Side-chain replacements in a minibinder against Sporomusa Xre

The target is the HTH-type transcriptional regulator Xre from Sporomusa, or possibly one domain of it. The site is a largely helical stretch near the end of the chain. Everything said here about structures and binding is computed, not measured.

Target sequence: MLGERLKQLREKKKLTQQEMANLLGIARGTYAHYEINSREPDNATLGRLADFFGVTTDELLGRQKNTQVDKEISQEELTKLFESLSPEEQKAFLIKHIIPILGDDHRSK

The starting binder, 91 residues long: SRYYERKMQLLGEPMVLIRAVRRILAEGLAGEEEAAKLRELAEVLRGARGELREAYRRYMDEGMSFEEYAREVMRILRRAARAYRRRARAQ

A model of the two together, with the target as the first chain:
């Protein structure tokens, strides 16, 4: 249900209902009714909530099976970011963070 | 956490990492010990590329949890690394 997702996302950011209402330009009581599912936000308000929490409206409504909630970077954006690093930075990242995943990689004898 | 997730996402497109290794080696930016580790990484990634891409597709398309995906990636890479090391010793 939308209200449960709103409450989870708000509490994760450690915001009060009043603070959410202020960010949306609405009354606190109106926002509280969204969280208990007694009123539904209109599409514009739903979009603002989704934007604020860094999710899509479909994710907020529970329409997509996808991982969640945190700031998302696409694999495409992430690979471009990695490619923009200097070769020395790329080397440091590979040695520090990727090579250890192979397990027992310090077999220098 | 965020870095752990990002490195697992990068492993779903291993050619990006393979290209970086090739550049680092071609530019002479790695000492002998680092270069050996980087060559191993590139060969392991090359051998595991199909499985890594399929694991990422399942993660994105089939509702695999991140934890399941990460375990699968680790399993694929560790098996490929063991196979590489066995072949290297046989030479």
């Amino acid at each position: 249900m939308l209200g449960e997702r709103l409450k989870q996302l708000r509490e994760k950011k450690k915001l009060t209902q009043q603070e959410m209402a202020n960010l949306l330009g609405i009354a606190r009581g109106t926002y509280a009714h969204y969280e208990i599912n007694s009123r539904e936000p209109d599409n514009a308000t739903l979009g603002r909530l989704a934007d604020f929490f860094g999710v899509t409206t479909d994710e907020l409504l529970g329409r997509q099976k996808n991982t969640q909630v945190d700031k998302e970077i696409s694999q495409e954006e992430l690979t471009k970011l990695f490619e923009s690093l200097s070769p020395e930075e790329q080397k440091a990242f590979l040695i520090k963070h990727i090579i250890p995943i192979l397990g027992d990689d310090h077999r220098s004898k | 956490s965020r870095y752990y997730e990002r490195k697992m996402q990068l492993l779903g497109e291993p050619m990006v990492l393979i290209r970086a290794v090739r550049r680092i080696l071609a530019e002479g930016l790695a000492g002998e010990e680092e270069a050996a580790k980087l060559r191993e990484l590139a060969e392991v990634l090359r051998g595991a590329r199909g499985e890594l891409r399929e694991a990422y597709r399942r993660y994105m398309d089939e509702g695999m949890s991140f934890e399941e995906y990460a375990r699968e990636v680790m399993r694929i890479l560790r098996r490929a690394a063991r196979a590489y090391r066995r072949r290297a010793r046989a030479q």

Can you tell me whether p.Lys37Arg improves or worsens predicted binding? Neither; it looks neutral. In binder helix 3, lysine only grazes target Ile99, whereas arginine rests against it. Binder Leu11 meanwhile loses target Ile98, so the changes may cancel. The starting design is kept.

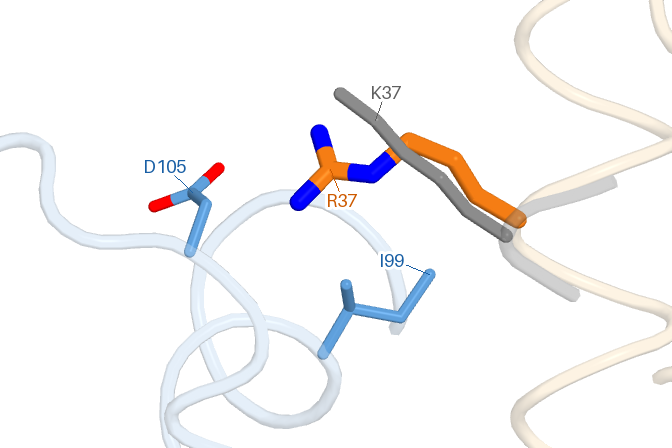
The p.Lys37Arg replacement, with the old side chain gray, the new one orange and target Ile99 and Asp105 blue. These views use one predicted model apiece and draw its polar contacts as dashes; only those that persist from model to model count as bonds in the text.

I need a binder at least as good as the best design so far. Does p.Lys7Val with p.Met74Thr clear that bar? Yes, it is predicted to surpass it. In helix 1, Lys7 touches target His97 and Ile101 and hydrogen-bonds to the His97 backbone; valine instead lies against target Phe93, His97 and Ile98. In helix 4, threonine meets target Ile101, which methionine hardly reaches, and binder Leu77 joins it. Better nonpolar packing may explain the gain, though neither replacement can be credited alone. Both are carried forward.

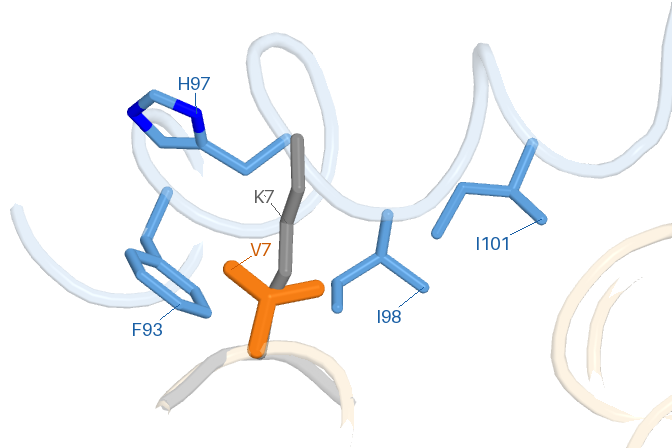
The p.Lys7Val replacement beside target Phe93, His97, Ile98 and Ile101.

On this new background, is p.Lys37Arg expected to keep, gain or lose binding? Likely to keep it. Arginine again makes fuller contact with target Ile99. Elsewhere, nonpolar contacts are both made and broken, with no apparent net benefit. Lys37 stays.

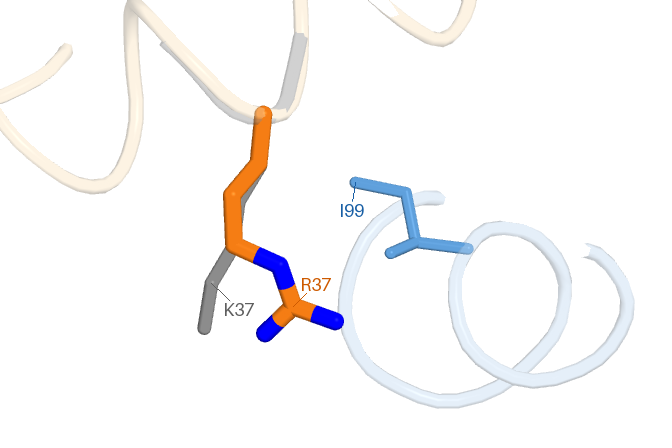
The p.Lys37Arg replacement beside target Ile99.

Is this binder improved by p.Leu41Gln with p.Arg89Ser? It appears not; predicted binding worsens. Leu41, in helix 3, sits among target Leu94, Ile98, Ile99 and Leu102. Glutamine loses Ile99 and brings a polar amide into this greasy patch. In helix 4, Ser89 removes a positive charge near target Arg107 but makes no lasting contact. The amide is the likelier culprit, although the pair is not separated. Neither is kept.

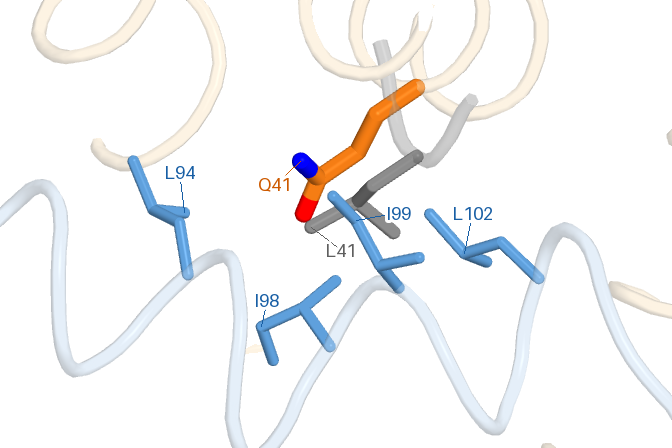
The p.Leu41Gln replacement with target Leu94, Ile98, Ile99 and Leu102.

Does p.Tyr4Arg improve or worsen modelled binding? Neither; it looks neutral. This helix 1 position has no stable contact with the target as either residue, which probably explains the indifference. Tyr4 stays.

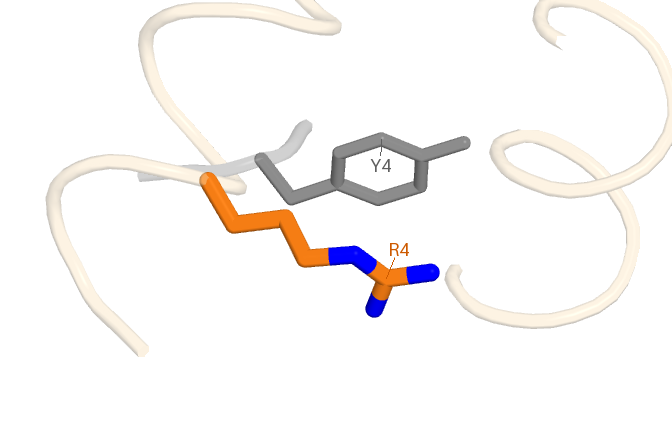
The p.Tyr4Arg replacement, with no target residue near enough to draw.

Is the mutant carrying p.Glu13Lys and p.Leu29Met at least as good as the best design so far? Yes, it is predicted to match it. Both positions lie in loops. Residue 13 touches target Gln75 with either charge. Methionine keeps leucine's contact with target Pro87 and adds Glu88, while the hydrogen bond from its backbone to target Lys91 persists. Binder Leu10 loses some packing, and neither replacement is adopted.

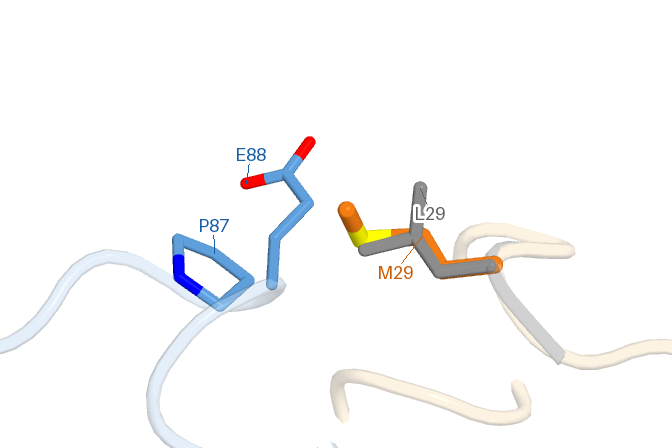
The p.Leu29Met replacement beside target Pro87 and Glu88.

Should we expect p.Gly12Leu with p.Leu38Ile to keep, gain or lose binding? A loss is predicted. At the end of helix 1, Leu12 leans on target Gln75, which glycine scarcely meets. In helix 3, residue 38 trades target Leu94 for Lys91, and binder Leu17 also loses Leu94. Poorer coverage of that hydrophobic residue may contribute, but either replacement could be responsible. Both are dropped.

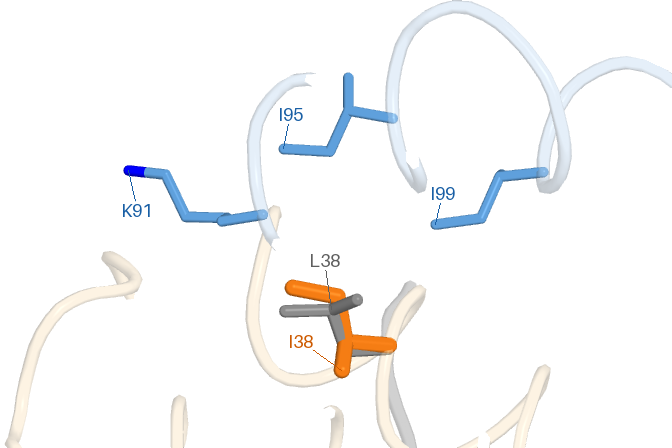
The p.Leu38Ile replacement with target Lys91, Ile95 and Ile99.

Is the binder improved by p.Asp61Glu? It appears not; the prediction hardly changes. The side chain in helix 3 lengthens but keeps its charge, and neither version steadily engages the target. Asp61 stays.

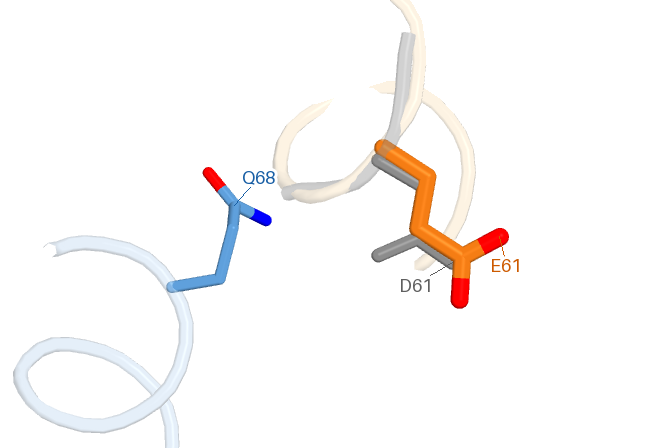
The p.Asp61Glu replacement with target Gln68.

Can you tell me whether p.Leu10Tyr helps or harms binding? It is predicted to harm it. Leu10, in helix 1, nestles among target Leu78, Thr79, Phe82 and Phe93. Tyrosine loses Thr79, and neighbouring binder Gln9 loses its hydrogen bond to the backbone of target Ile73. A bulky ring with a polar tip seems to fit this mostly nonpolar surface less well. Leu10 stays.

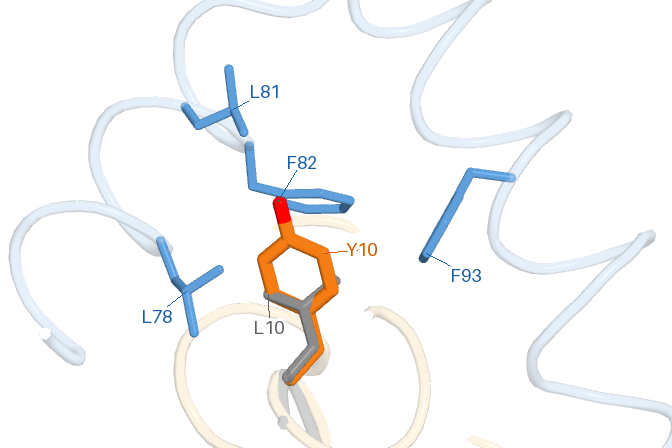
The p.Leu10Tyr replacement with target Leu78, Leu81, Phe82 and Phe93.

Does p.Glu34Tyr with p.Met60Ile measure up to the best design so far? Yes, it matches it in the prediction. In helix 3, Tyr34 keeps glutamate's contact with target Ile95 but gives up the salt bridge to Lys91, and Ile60 loses methionine's contact with target Lys14. That salt bridge therefore seems dispensable, at least in this pairing. Neither replacement is retained.

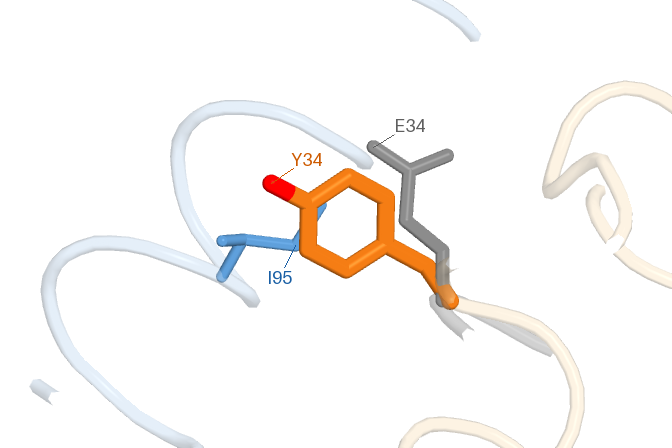
The p.Glu34Tyr replacement beside target Ile95.

Is the p.Glu40Leu mutant expected to keep, gain or lose binding? Likely to keep it. Both side chains reach target Leu102 from helix 3. Glutamate's carbon stem may already supply the packing available here, leaving leucine little to add. Glu40 stays.

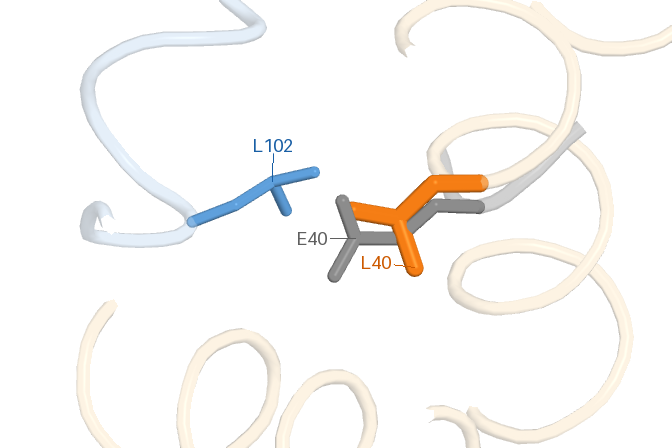
The p.Glu40Leu replacement beside target Leu102.

Is this binder improved by p.Ala30Gln with p.Arg85Leu? It appears not; computed binding worsens. From helix 4, Arg85 hydrogen-bonds to the backbone of target Gly103 and Asp104 and touches Asp105. Leucine's side chain cannot make such bonds and loses contact. In the loop, Gln30 loses alanine's faint contact with target Lys91, and the binder as a whole shifts on the target. The missing hydrogen bonds are a plausible cause, though not an isolated one. Both replacements are discarded.

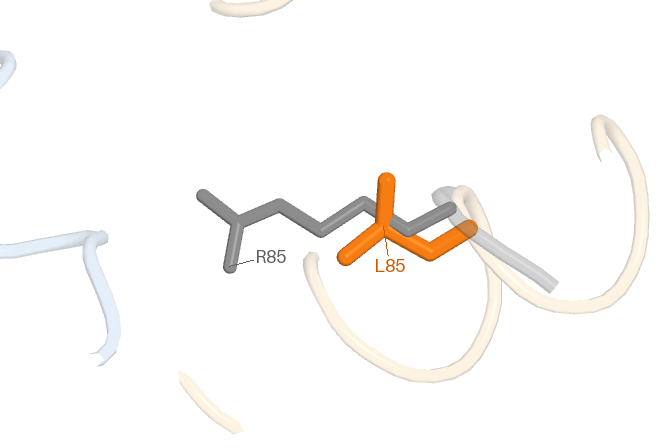
The p.Arg85Leu replacement, with no target residue near enough to draw.

Does p.Val7Phe with p.Gln9Arg improve or worsen predicted binding? Neither; it looks neutral. In helix 1, phenylalanine keeps valine's partners and adds target Ile101. Arginine keeps glutamine's contacts, adding a hydrogen bond to target Gln75 and packing against Ile73. The extra contacts bring no clear benefit, and the pair is not adopted.

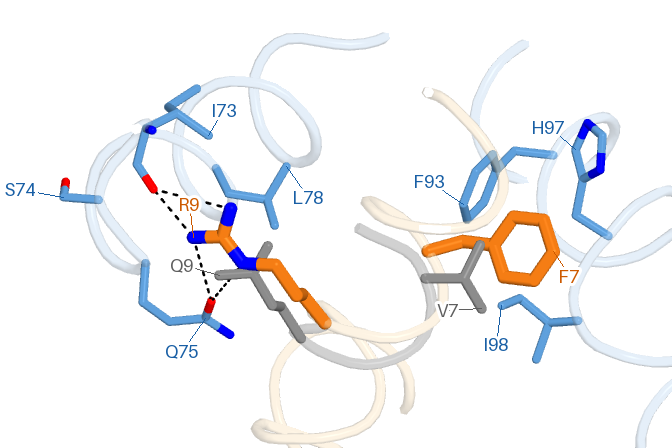
The p.Val7Phe and p.Gln9Arg replacements with target residues including Ile73, Gln75, Phe93 and His97.

I need to match the best design so far. Does p.Ile24Gln with p.Glu27Val clear that bar? No, it is predicted to fall far short. In helix 2, Ile24 rests on target Gln90 and Lys91. Glutamine loses Gln90, though it hydrogen-bonds to the backbone of target Pro87. Val27 loses glutamate's marginal contact with Pro87. The new bond may be a poor substitute for isoleucine's nonpolar bulk, but this mutant cannot separate the two replacements. Neither is kept.

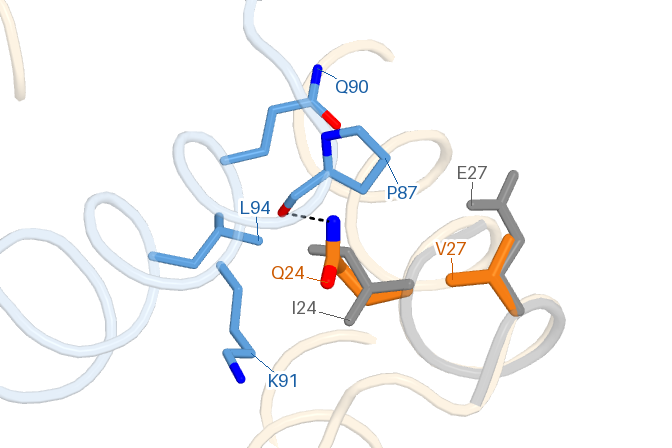
The p.Ile24Gln and p.Glu27Val replacements with target Pro87, Gln90, Lys91 and Leu94.

Is p.Gln9Arg alone expected to keep, gain or lose binding? Likely to gain it. Like glutamine, arginine touches target Leu78, bonds to the backbone of target Ile73 and uses its own backbone to bond to target Gln75. It adds a further hydrogen bond to Gln75, as does binder Tyr56, and this richer polar network probably explains the gain. By comparison, Phe7 seems to have offset the benefit in the earlier pairing. Arg9 is carried forward.

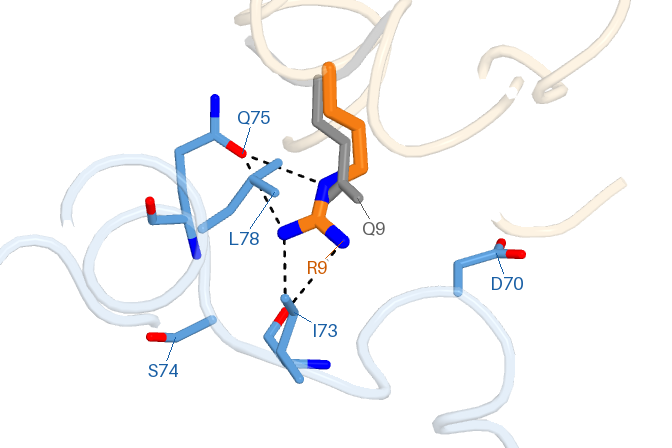
The p.Gln9Arg replacement with target Asp70, Ile73, Ser74, Gln75 and Leu78.

Is the binder improved by p.Arg6Tyr with p.Met8Phe? It appears not; modelled binding is about the same. In helix 1, Tyr6 keeps target Leu78 and adds Ile73, while Phe8 touches target Ile101 just as methionine does. Rings seem tolerated here without being rewarded, and neither is adopted.

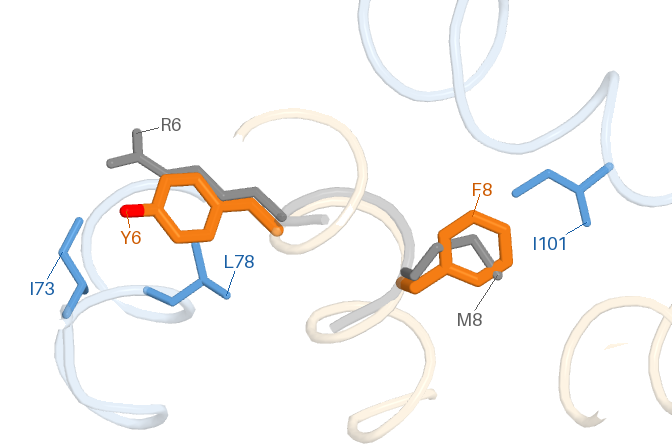
The p.Arg6Tyr and p.Met8Phe replacements with target Ile73, Leu78 and Ile101.

Can you tell me whether p.Arg23Tyr strengthens or weakens predicted binding? Neither; it looks neutral. Both residues lie against target Pro87 from helix 2, suggesting that this contact needs no positive charge. Arg23 stays.

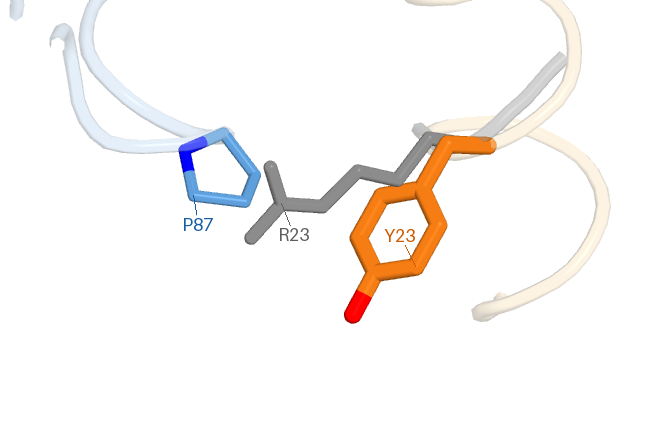
The p.Arg23Tyr replacement beside target Pro87.

Does the p.Ile24Lys mutant reach the standard of the best design so far? No, its predicted binding falls far short. Here Ile24 contacts target Pro87, Gln90 and Lys91. Lysine gains a hydrogen bond to Gln90 but loses Lys91, and binder Glu34 also stops packing against Lys91. Charge repulsion may contribute, but since the mutant with uncharged Gln24 also fares badly, lost hydrophobic packing is the simpler shared explanation. Ile24 stays.

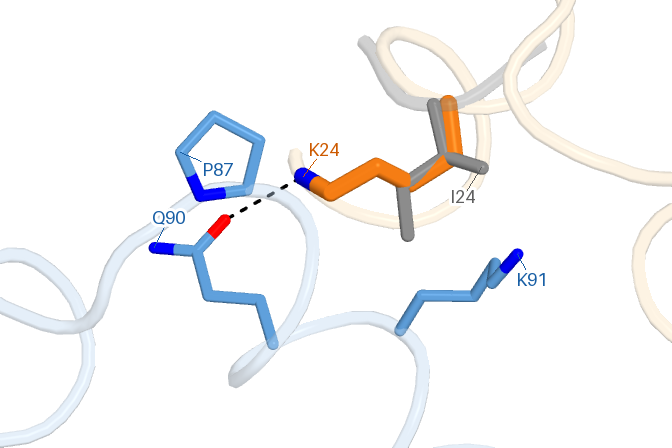
The p.Ile24Lys replacement with target Pro87, Gln90 and Lys91.

The best design overall carries p.Lys7Val, p.Gln9Arg and p.Met74Thr. It is predicted to bind better than the starting binder, and its interface is modelled with confidence.

Its sequence: SRYYERVMRLLGEPMVLIRAVRRILAEGLAGEEEAAKLRELAEVLRGARGELREAYRRYMDEGMSFEEYAREVTRILRRAARAYRRRARAQ

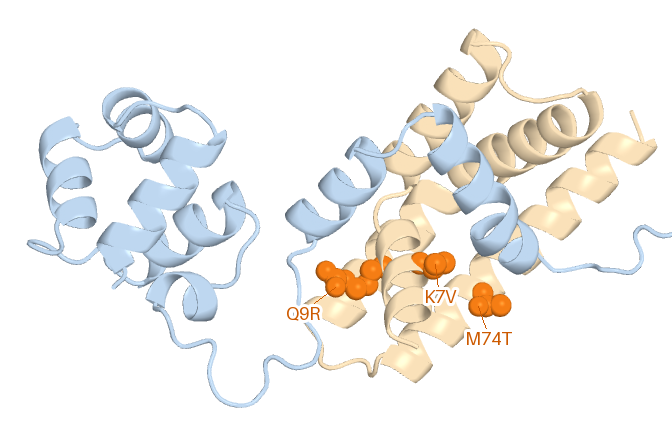
The final complex, with the target pale blue, the binder pale orange and side chains that differ from the start as orange spheres.

Against this target, the predictions favor aliphatic side chains over the nonpolar parts of the helices. Binder Leu10 covers target Leu78, Phe82 and Phe93; binder Leu41 covers target Leu94, Ile98, Ile99 and Leu102; and binder Ile24 lies against target Pro87, Gln90 and Lys91. The compact binder residues Val7 and Thr74 are favored as a pair, near target Phe93, His97 and Ile101. Around target Ile73 and Gln75, the preference is for hydrogen bonds, supplied by arginine at binder position 9.

The predictions argue most strongly against polar or charged residues at binder position 24, and they also disfavor tyrosine at 10. Gln41, Leu12, Ile38 and the loss of Arg85 are suspect in the binder, though each is seen only alongside another replacement. Binder positions 4, 6, 8, 13, 23, 29, 34, 37, 40, 60 and 61 accept the replacements tried without predicted gain. An added contact is not enough in itself: the predictions favor side chains whose size and polarity suit the surface they face.